# A nanobody against a fungal BolA protein

A tryptophan on a helix near the C-terminus marks this site on the BolA protein from Tremellales. Beside it run a strand rich in aliphatic side chains and a loop bearing a glutamate. The binder is a nanobody, numbered sequentially along its chain, as is the target.

Target sequence: MSSSSSSTASSNTRQATRIPGPVETSIQQKIIENFEPVLLRVYNDSSKHAHHSAMRAQGGGNGETHFAIHLVSPSFKGKTSIARHRMVNALLKDEFDNKGLHALSLRLKTPEEWEKEGGGEMR

Starting nanobody: QVQLQESGGGLVQPGGSLRLSCAASGDISRIFAVGWYRQSPGKQRELVATINLKGTTYHVYSVKGRFTISRENAKNAWYLQMNSLKPEDTGVYYCHAMDRSFRESWGQGTQVTVSS

A model of the two together, with the target as the first chain:
């Protein structure tokens, strides 16, 4: 049975209504606490690397190795793209070192940048 | 899961004001961001304003200085104060919430019509 409570999601190849695993949950919590975002979408892309079954045997053991993150935060004002990437990577060091996180694909914007890139379309 | 209910729309003359309300119910403690969006006939739904957990707001250029998003102190309702309304502000206004479970919730929408 699918979750009917998430029927409010519009179209969404990456915005599935599911129970996130512990790595995804940790990423979300840390980002919300540290960046106070106006938009955060975290996509588990680990299935694109499913042939890496050895990664599932490590401490993360639940297919949580690759994530894409779309983050819109006022905290990025005045920060270069490199600085923004460093901020996120530093925040998630424990997940990389100890929890099986392997790679991040990051889209890190201010609200102003998000509006200019078509953020008014919601996606 | 969070449920959202908008209210406060209506017909108003150019230059007039309206205040939209968004009441949230369900597991609202997990909401970390709320936004107002609008959709004119034949167009895509577009951002109007957002507010985060800290209360930091963002308003799109076309409404800045005229509209103000705010949060009820008890955190179960949000508002969009709309002043100096123009015909181009006509549309259906939707409340949107993001929560820590990666769920996005939308209200049903409330019609705003600005016409003389």
């Amino acid at each position: 049975m699918s979750s009917s409570s998430s029927s409010t999601a519009s179209s969404n190849t990456r915005q599935a209504t599911r129970i996130p695993g512990p790595v995804e949950t940790s990423i979300q919590q840390k980002i919300i606490e540290n960046f106070e975002p106006v938009l955060l979408r975290v996509y588990n892309d680990s299935s694109k690397h499913a042939h890496h079954s050895a990664m599932r045997a490590q401490g993360g053991g639940n297919g949580e190795t690759h994530f894409a993150i779309h983050l819109v935060s006022p905290s990025f004002k005045g920060k270069t793209s490199i600085a923004r990437h460093r901020m996120v990577n530093a925040l998630l060091k424990d997940e990389f070192d100890n929890k099986g996180l392997h790679a991040l694909s990051l889209r890190l914007k201010t609200p102003e940048e998000w509006e200019k890139e078509g953020g008014g379309e919601m996606r | 899961q969070v449920q959202l209910q908008e209210s406060g729309g209506g017909l108003v003359q150019p230059g007039g004001s309206l205040r939209l309300s968004c009441a949230a119910s369900g597991d609202i403690s997990r909401i970390f961001a709320v936004g107002w969006y609008r959709q004119s006939p034949g167009k895509q739904r577009e951002l109007v304003a957002t507010i985060n957990l800290k209360g930091t707001t963002y308003h799109v250029y076309s409404v800045k200085g005229r509209f103000t998003i705010s949060r009820e102190n008890a955190k179960n309702a949000w508002y969009l104060q709309m002043n100096s309304l123009k015909p181009e502000d006509t549309g259906v206004y939707y409340c949107h919430a993001m929560d820590r479970s990666f769920r996005e919730s939308w209200g049903q929408g409330t019609q705003v019509t600005v016409s003389s």

All structures and binding effects described here come from computation, not experiment. Each step mutates the template, meaning the best design so far, and is judged against it.

## CDR3 and the target's Q28

Step 1 changes D to N at position 99 in CDR3, where the aspartate only grazes the target's Q28. The mutant is predicted to bind better and becomes the template. N99 has no lasting contact, but the binder's Y37 gains the target's G120 and its M98 gains L40, while its T56 loosens from P74. Any benefit is probably indirect, perhaps from removing a charge within the loop.

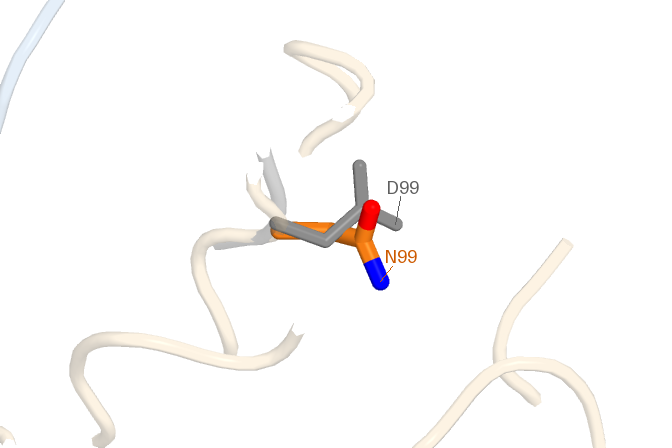
D to N at position 99, with the old side chain gray and the new one orange; target residues, blue in these close-ups, are too distant to appear here. These views use one predicted model apiece and draw its polar contacts as dashes; the text counts only contacts that most of the models share.

## CDR1 and the hydrophobic patch

Step 2 changes F to Y at position 32 in CDR1. The phenylalanine rests against the target's I32, P37 and L40. Predicted binding is far weaker. The tyrosine keeps I32 and P37 but loses L40, suggesting that this nonpolar patch accommodates a hydroxyl poorly.

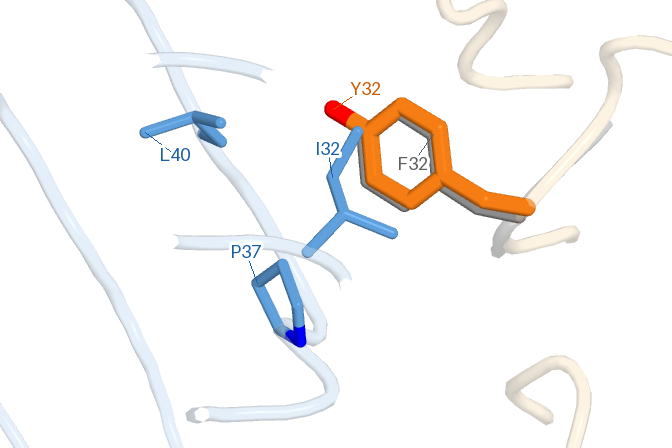
F to Y at position 32, beside the target's I32, P37 and L40.

Step 3 tries F to V at position 32, replacing the same ring. By the model, this mutant is much less likely to bind, and it cannot be placed reliably on the target. Valine is hydrophobic but probably too short to span the patch.

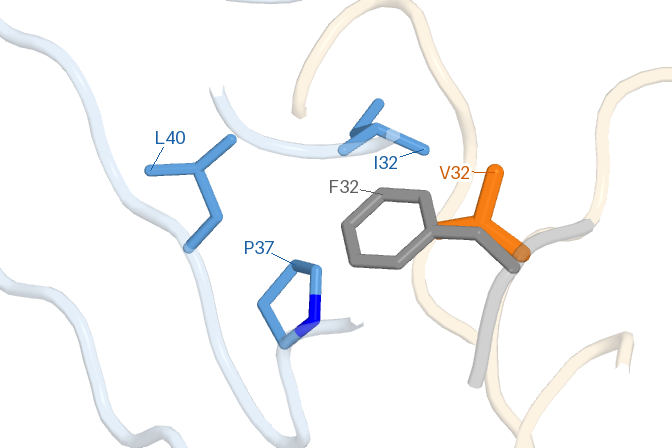
F to V at position 32, with the target's I32, P37 and L40.

Step 4 combines F to Y at position 32, K to V at position 54 and E to G at position 104. Besides the ring's contacts, this involves the salt bridges from the binder's K54 to the target's E36 and from its E104 to R41. The design is predicted to bind far worse, with no dependable pose. The tyrosine was costly alone, and losing the charge pairs may add to that.

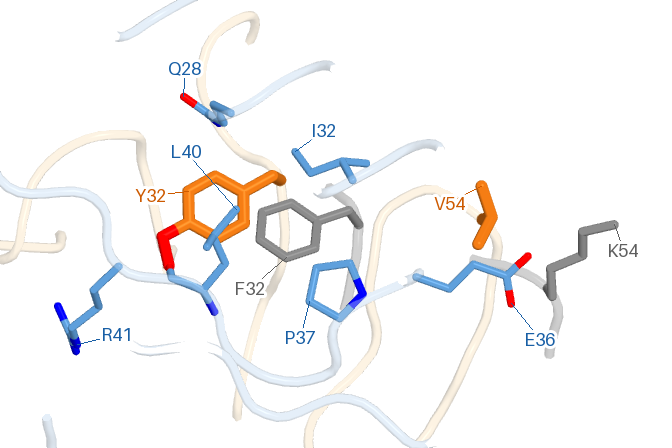
F to Y at position 32 and K to V at position 54, near target residues including I32, E36, P37 and L40.

## Where the loops meet the strand

Step 5 makes A to L at position 33, R to L at position 100 and F to V at position 102. The alanine touches the target's V38, the arginine its I32, and the phenylalanine its P20 and Q28. Predicted binding is much weaker. In a shifted pose, the binder's L100 reaches the target's Q28 and I32, but L33 only skims the surface, V102 holds nothing, and the binder's F32 loses P37 and L40. Extra bulk at position 33 may displace the ring, though no mutation is isolated.

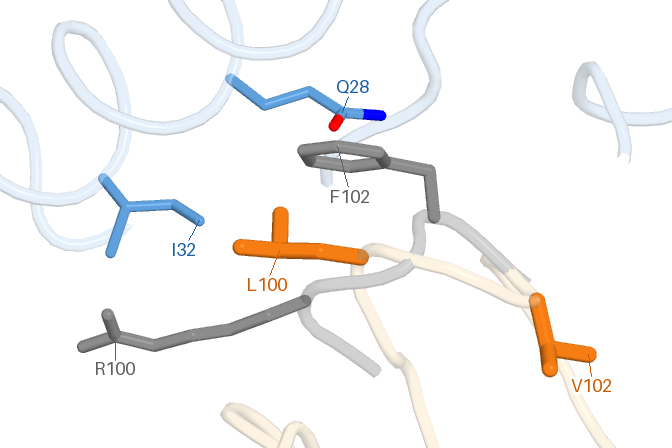
F to V at position 102 and R to L at position 100 near the target's Q28 and I32, with the old binder laid onto the new pose.

Step 6 brings F to T at position 32, N to S at position 52 and Y to W at position 58. F32 covers the hydrophobic patch, and N52 hydrogen-bonds to the backbone of the target's E36. Y58 lies against the target's P111 and E112 and hydrogen-bonds to E115. The model makes binding far less likely and finds no trustworthy pose. With separate contact points altered together, the loss cannot be apportioned.

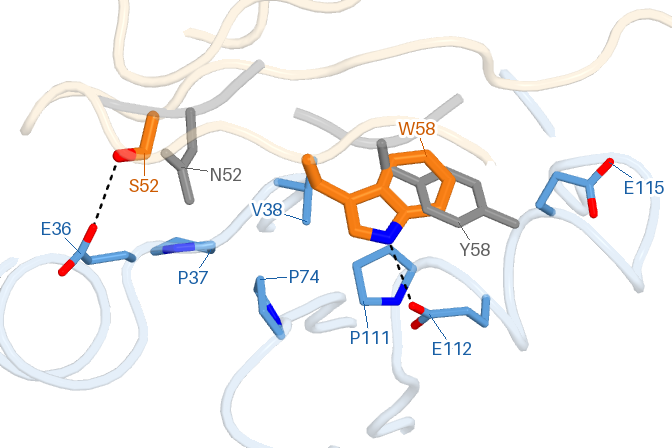
Y to W at position 58 and N to S at position 52, among target residues including E36, P111, E112 and E115.

Step 7 changes I to V at position 28, F to L at position 102 and E to D at position 104. The isoleucine has no regular partner, the phenylalanine meets the target's P20 and Q28, and the glutamate pairs with R41. This design is predicted to bind much worse. The binder's D104 keeps the salt bridge but no longer lies snugly against R41, and neither V28 nor L102 settles on the target. The shorter acid may hold CDR3 differently, but that is untested alone.

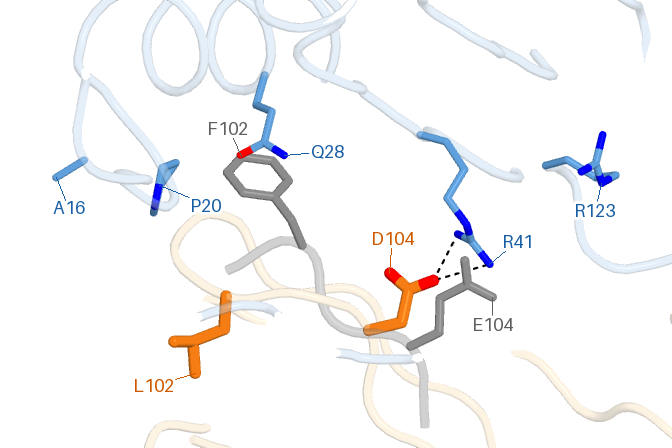
E to D at position 104 and F to L at position 102, near target residues including P20, Q28 and R41.

## CDR2, the C-terminal helix and the neighboring loops

Step 8 changes Y to D at position 58, replacing the side chain that meets the target's P111, E112 and E115. Predicted binding is far weaker, and the complex has no reliable arrangement. Aspartate probably both forfeits the ring's surface and repels the glutamates.

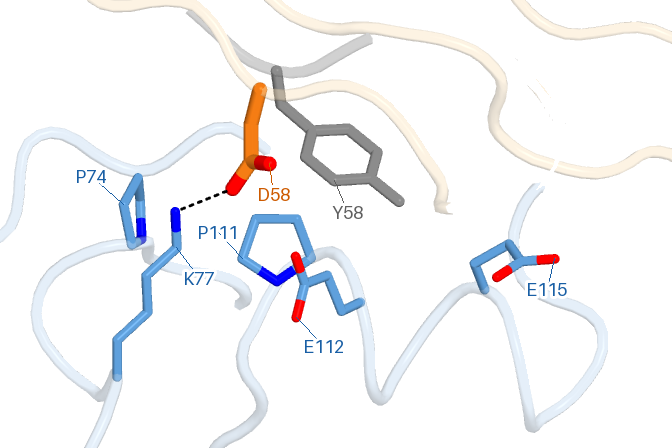
Y to D at position 58, with target residues including P111, E112 and E115.

Step 9 makes F to H at position 32, A to T at position 33 and F to R at position 102. The old residues touch the target's hydrophobic patch, its V38, and its P20 and Q28, respectively. The mutant is much less likely to bind, by the model, and its position is uncertain. Each mutation adds polarity to a nonpolar side chain, a plausible shared cause.

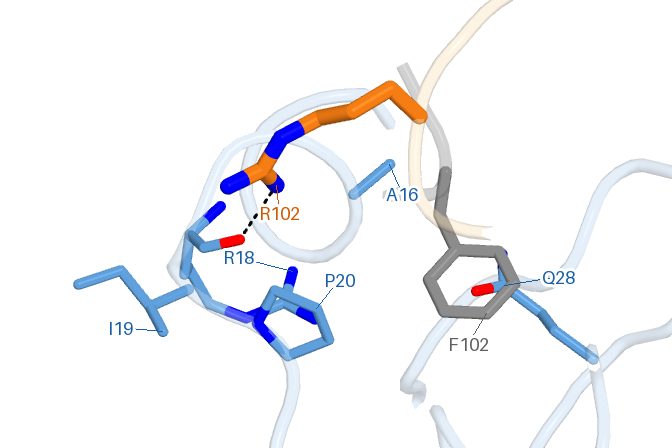
F to R at position 102, near target residues including R18, P20 and Q28.

Step 10 combines L to V at position 53, Y to R at position 58 and S to Q at position 101. The leucine brushes the target's I32, the tyrosine sits on the C-terminal helix, and the serine has no steady partner. The design is predicted to bind far worse, and no credible pose emerges. Arginine might seem suited to the helix's glutamates, but in this combination it does not replace the ring.

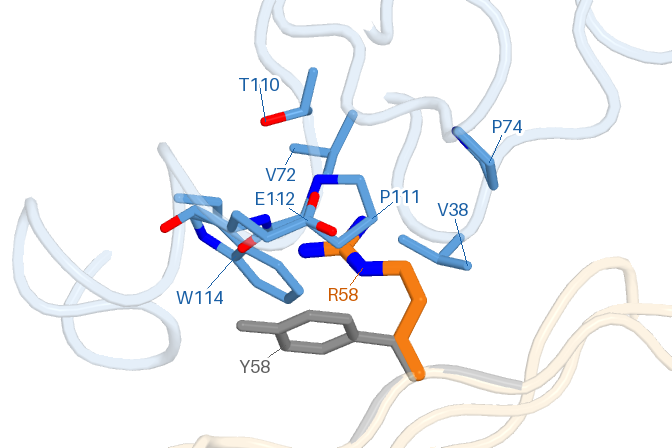
Y to R at position 58, laid onto the earlier pose near target residues including P111, E112 and W114.

Step 11 tests Y to S at position 58, where tyrosine provides both ring contacts and a hydrogen bond to the target's E115. Predicted binding is much weaker. Serine keeps the hydrogen bond, but the contacts with P111 and E112 vanish and the pose shifts. A hydroxyl alone appears insufficient without the ring beneath it.

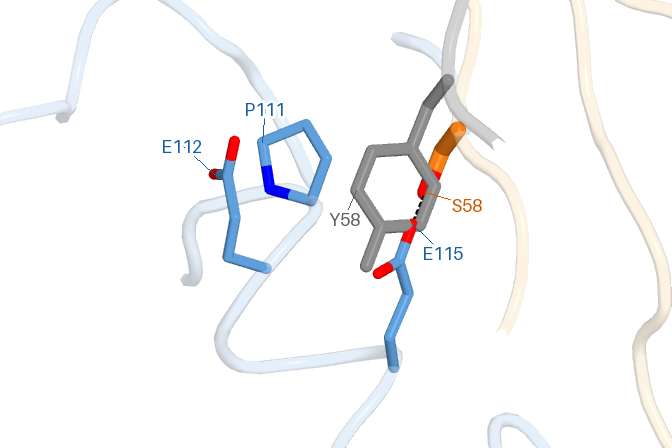
Y to S at position 58, beside the target's P111, E112 and E115.

## Around the target's L40

Step 12 makes F to I at position 32, M to V at position 98 and R to E at position 103. The phenylalanine and methionine both touch the target's L40, while the arginine has no persistent contact. By the model, binding is far less likely, with no well-defined pose. The shorter, branched side chains may leave L40 uncovered.

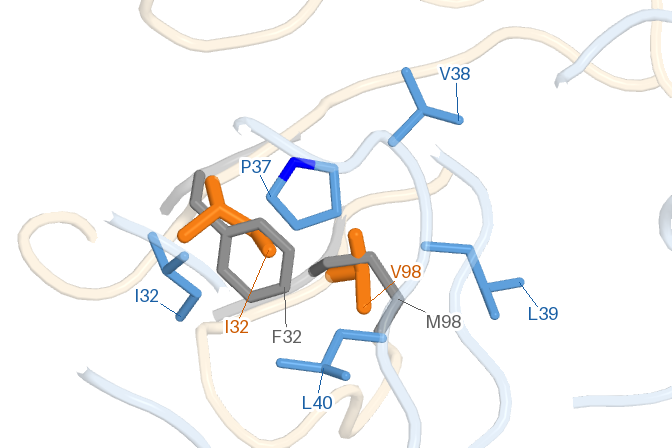
M to V at position 98 and F to I at position 32, laid onto the earlier pose near target residues including I32, P37 and L40.

Step 13 isolates F to T at position 32, the residue covering the target's I32, P37 and L40. The mutant is predicted to bind much worse. It adopts a different pose, in which threonine makes no lasting contact. The large nonpolar ring seems to help fix the whole binder's orientation.

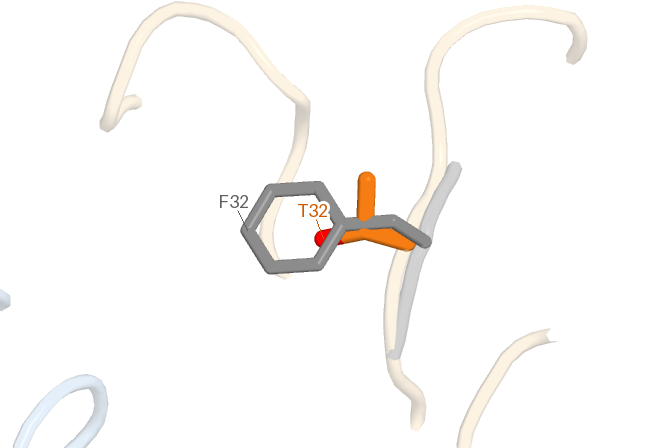
F to T at position 32, with the old binder laid onto the new pose and no target residue near enough to draw.

Step 14 combines F to I at position 32, T to K at position 56 and R to Q at position 100. F32 and R100 both lean on the target's I32, and T56 lightly meets its P74. Predicted binding is far weaker, and the binder cannot be placed with confidence. This fits the other replacements of F32, although the accompanying mutations may contribute.

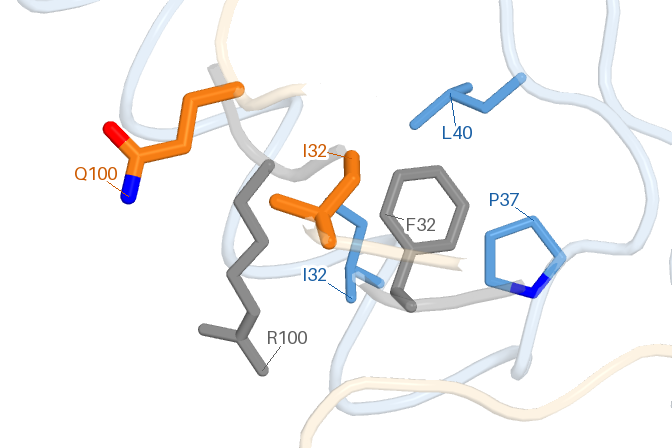
F to I at position 32 and R to Q at position 100, with the target's I32, P37 and L40.

## The E36 loop and the surfaces on either side

Step 15 makes N to G at position 52, S to D at position 101 and F to L at position 102. The asparagine bonds to the backbone of the target's E36, the serine is unengaged, and the phenylalanine touches P20 and Q28. This design is more likely to bind, by the model, and becomes the template.

The binder's G52 hardly meets the target's E36 and K54 loses its salt bridge, but K54, G55 and T56 now form backbone hydrogen bonds to that glutamate. Glycine may make room for this arrangement. D101 stays unengaged, while L102 nestles against the target's Q28, L40, R41 and V42. The same leucine found no hold in step 7, so its fit seems to depend on context, and no single mutation can take the credit.

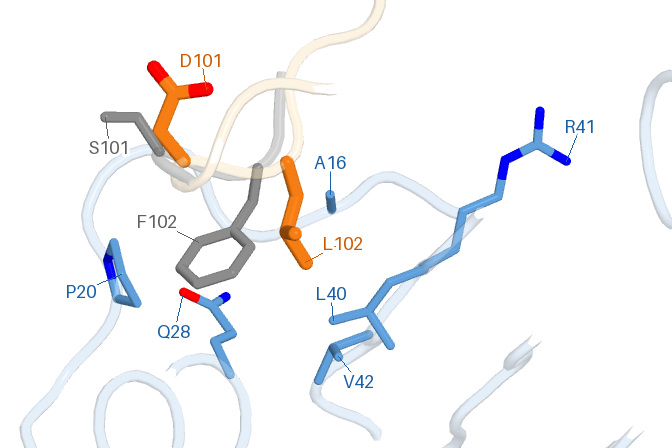
F to L at position 102 and S to D at position 101, near target residues including Q28, L40, R41 and V42.

Step 16 changes K to F at position 54, where lysine lies against the target's E36 and bonds to it through the backbone. Predicted binding is essentially unchanged, so the template stays. Phenylalanine keeps both interactions, suggesting that the main chain matters more here than the charge.

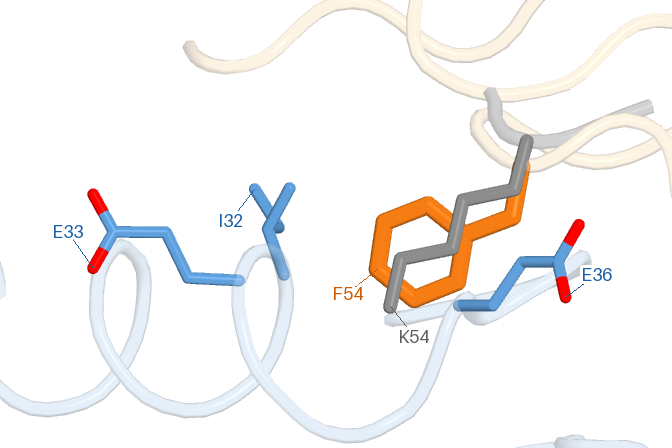
K to F at position 54, beside the target's I32, E33 and E36.

Step 17 brings T to P at position 56, Y to V at position 58 and L to T at position 102. T56 bonds to the target's E36 and touches P74, Y58 holds the C-terminal helix, and L102 lies between Q28 and the strand. The design is predicted to bind far worse. In a different pose, P56 meets the target's V38 and P74, V58 meets V38, P111, W114 and E115, and T102 meets P20 and Q28. These contacts apparently cannot offset the lost hydrogen bonds, which neither proline nor a valine side chain can donate.

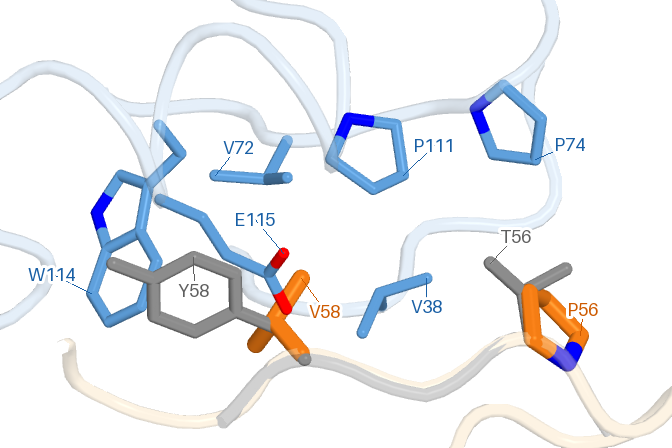
Y to V at position 58 and T to P at position 56 near target residues including V38, P74 and W114, with the old binder laid onto the new pose.

Step 18 makes T to P at position 50, Y to G at position 58 and R to Y at position 103. The threonine touches the target's V38, the tyrosine its P111, E112 and E115, and the arginine nothing consistently. Binding is much less likely, by the model, and the pose is unresolved. Glycine removes the ring, and proline may distort the binder's strand.

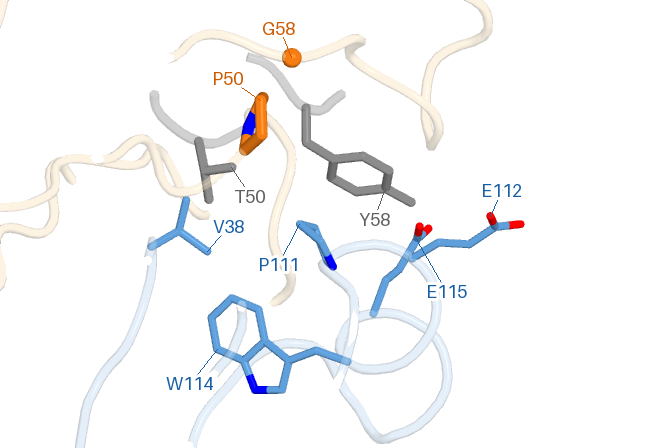
Y to G at position 58 and T to P at position 50, laid onto the earlier pose near target residues including V38, P111 and E115.

## What the target wants

The best design comes from step 15. It carries N to G at position 52, D to N at position 99, S to D at position 101 and F to L at position 102. It is predicted to bind better than the starting nanobody, with a confidently modelled interface.

Final nanobody: QVQLQESGGGLVQPGGSLRLSCAASGDISRIFAVGWYRQSPGKQRELVATIGLKGTTYHVYSVKGRFTISRENAKNAWYLQMNSLKPEDTGVYYCHAMNRDLRESWGQGTQVTVSS

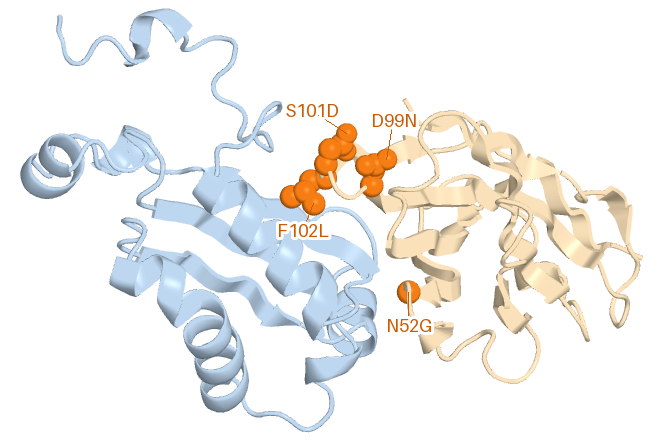
The final complex, with the target pale blue, the binder pale orange and the side chains that differ from the start as orange spheres.

The predictions favor keeping two aromatic anchors on the binder: F32 on the target's I32, P37 and L40, and Y58 against P111 and E112 with its hydrogen bond to E115. They favor a CDR2 backbone that grips the target's E36, as seen with G52 and T56, while position 54 accepts lysine or phenylalanine.

In CDR3, the favored design has neutral N99, nonpolar M98 and L102 along the target's strand, and E104 paired with R41. The binder's small A33 and T50 sit on V38, and its framework Y37 and L47 cover the target's tryptophan, W114. These positions are less firmly established, since apart from position 99 they were mutated only in groups or not at all.

The clearest things to avoid, by the model, are a smaller side chain or an added hydroxyl at position 32, and a small or acidic replacement at position 58.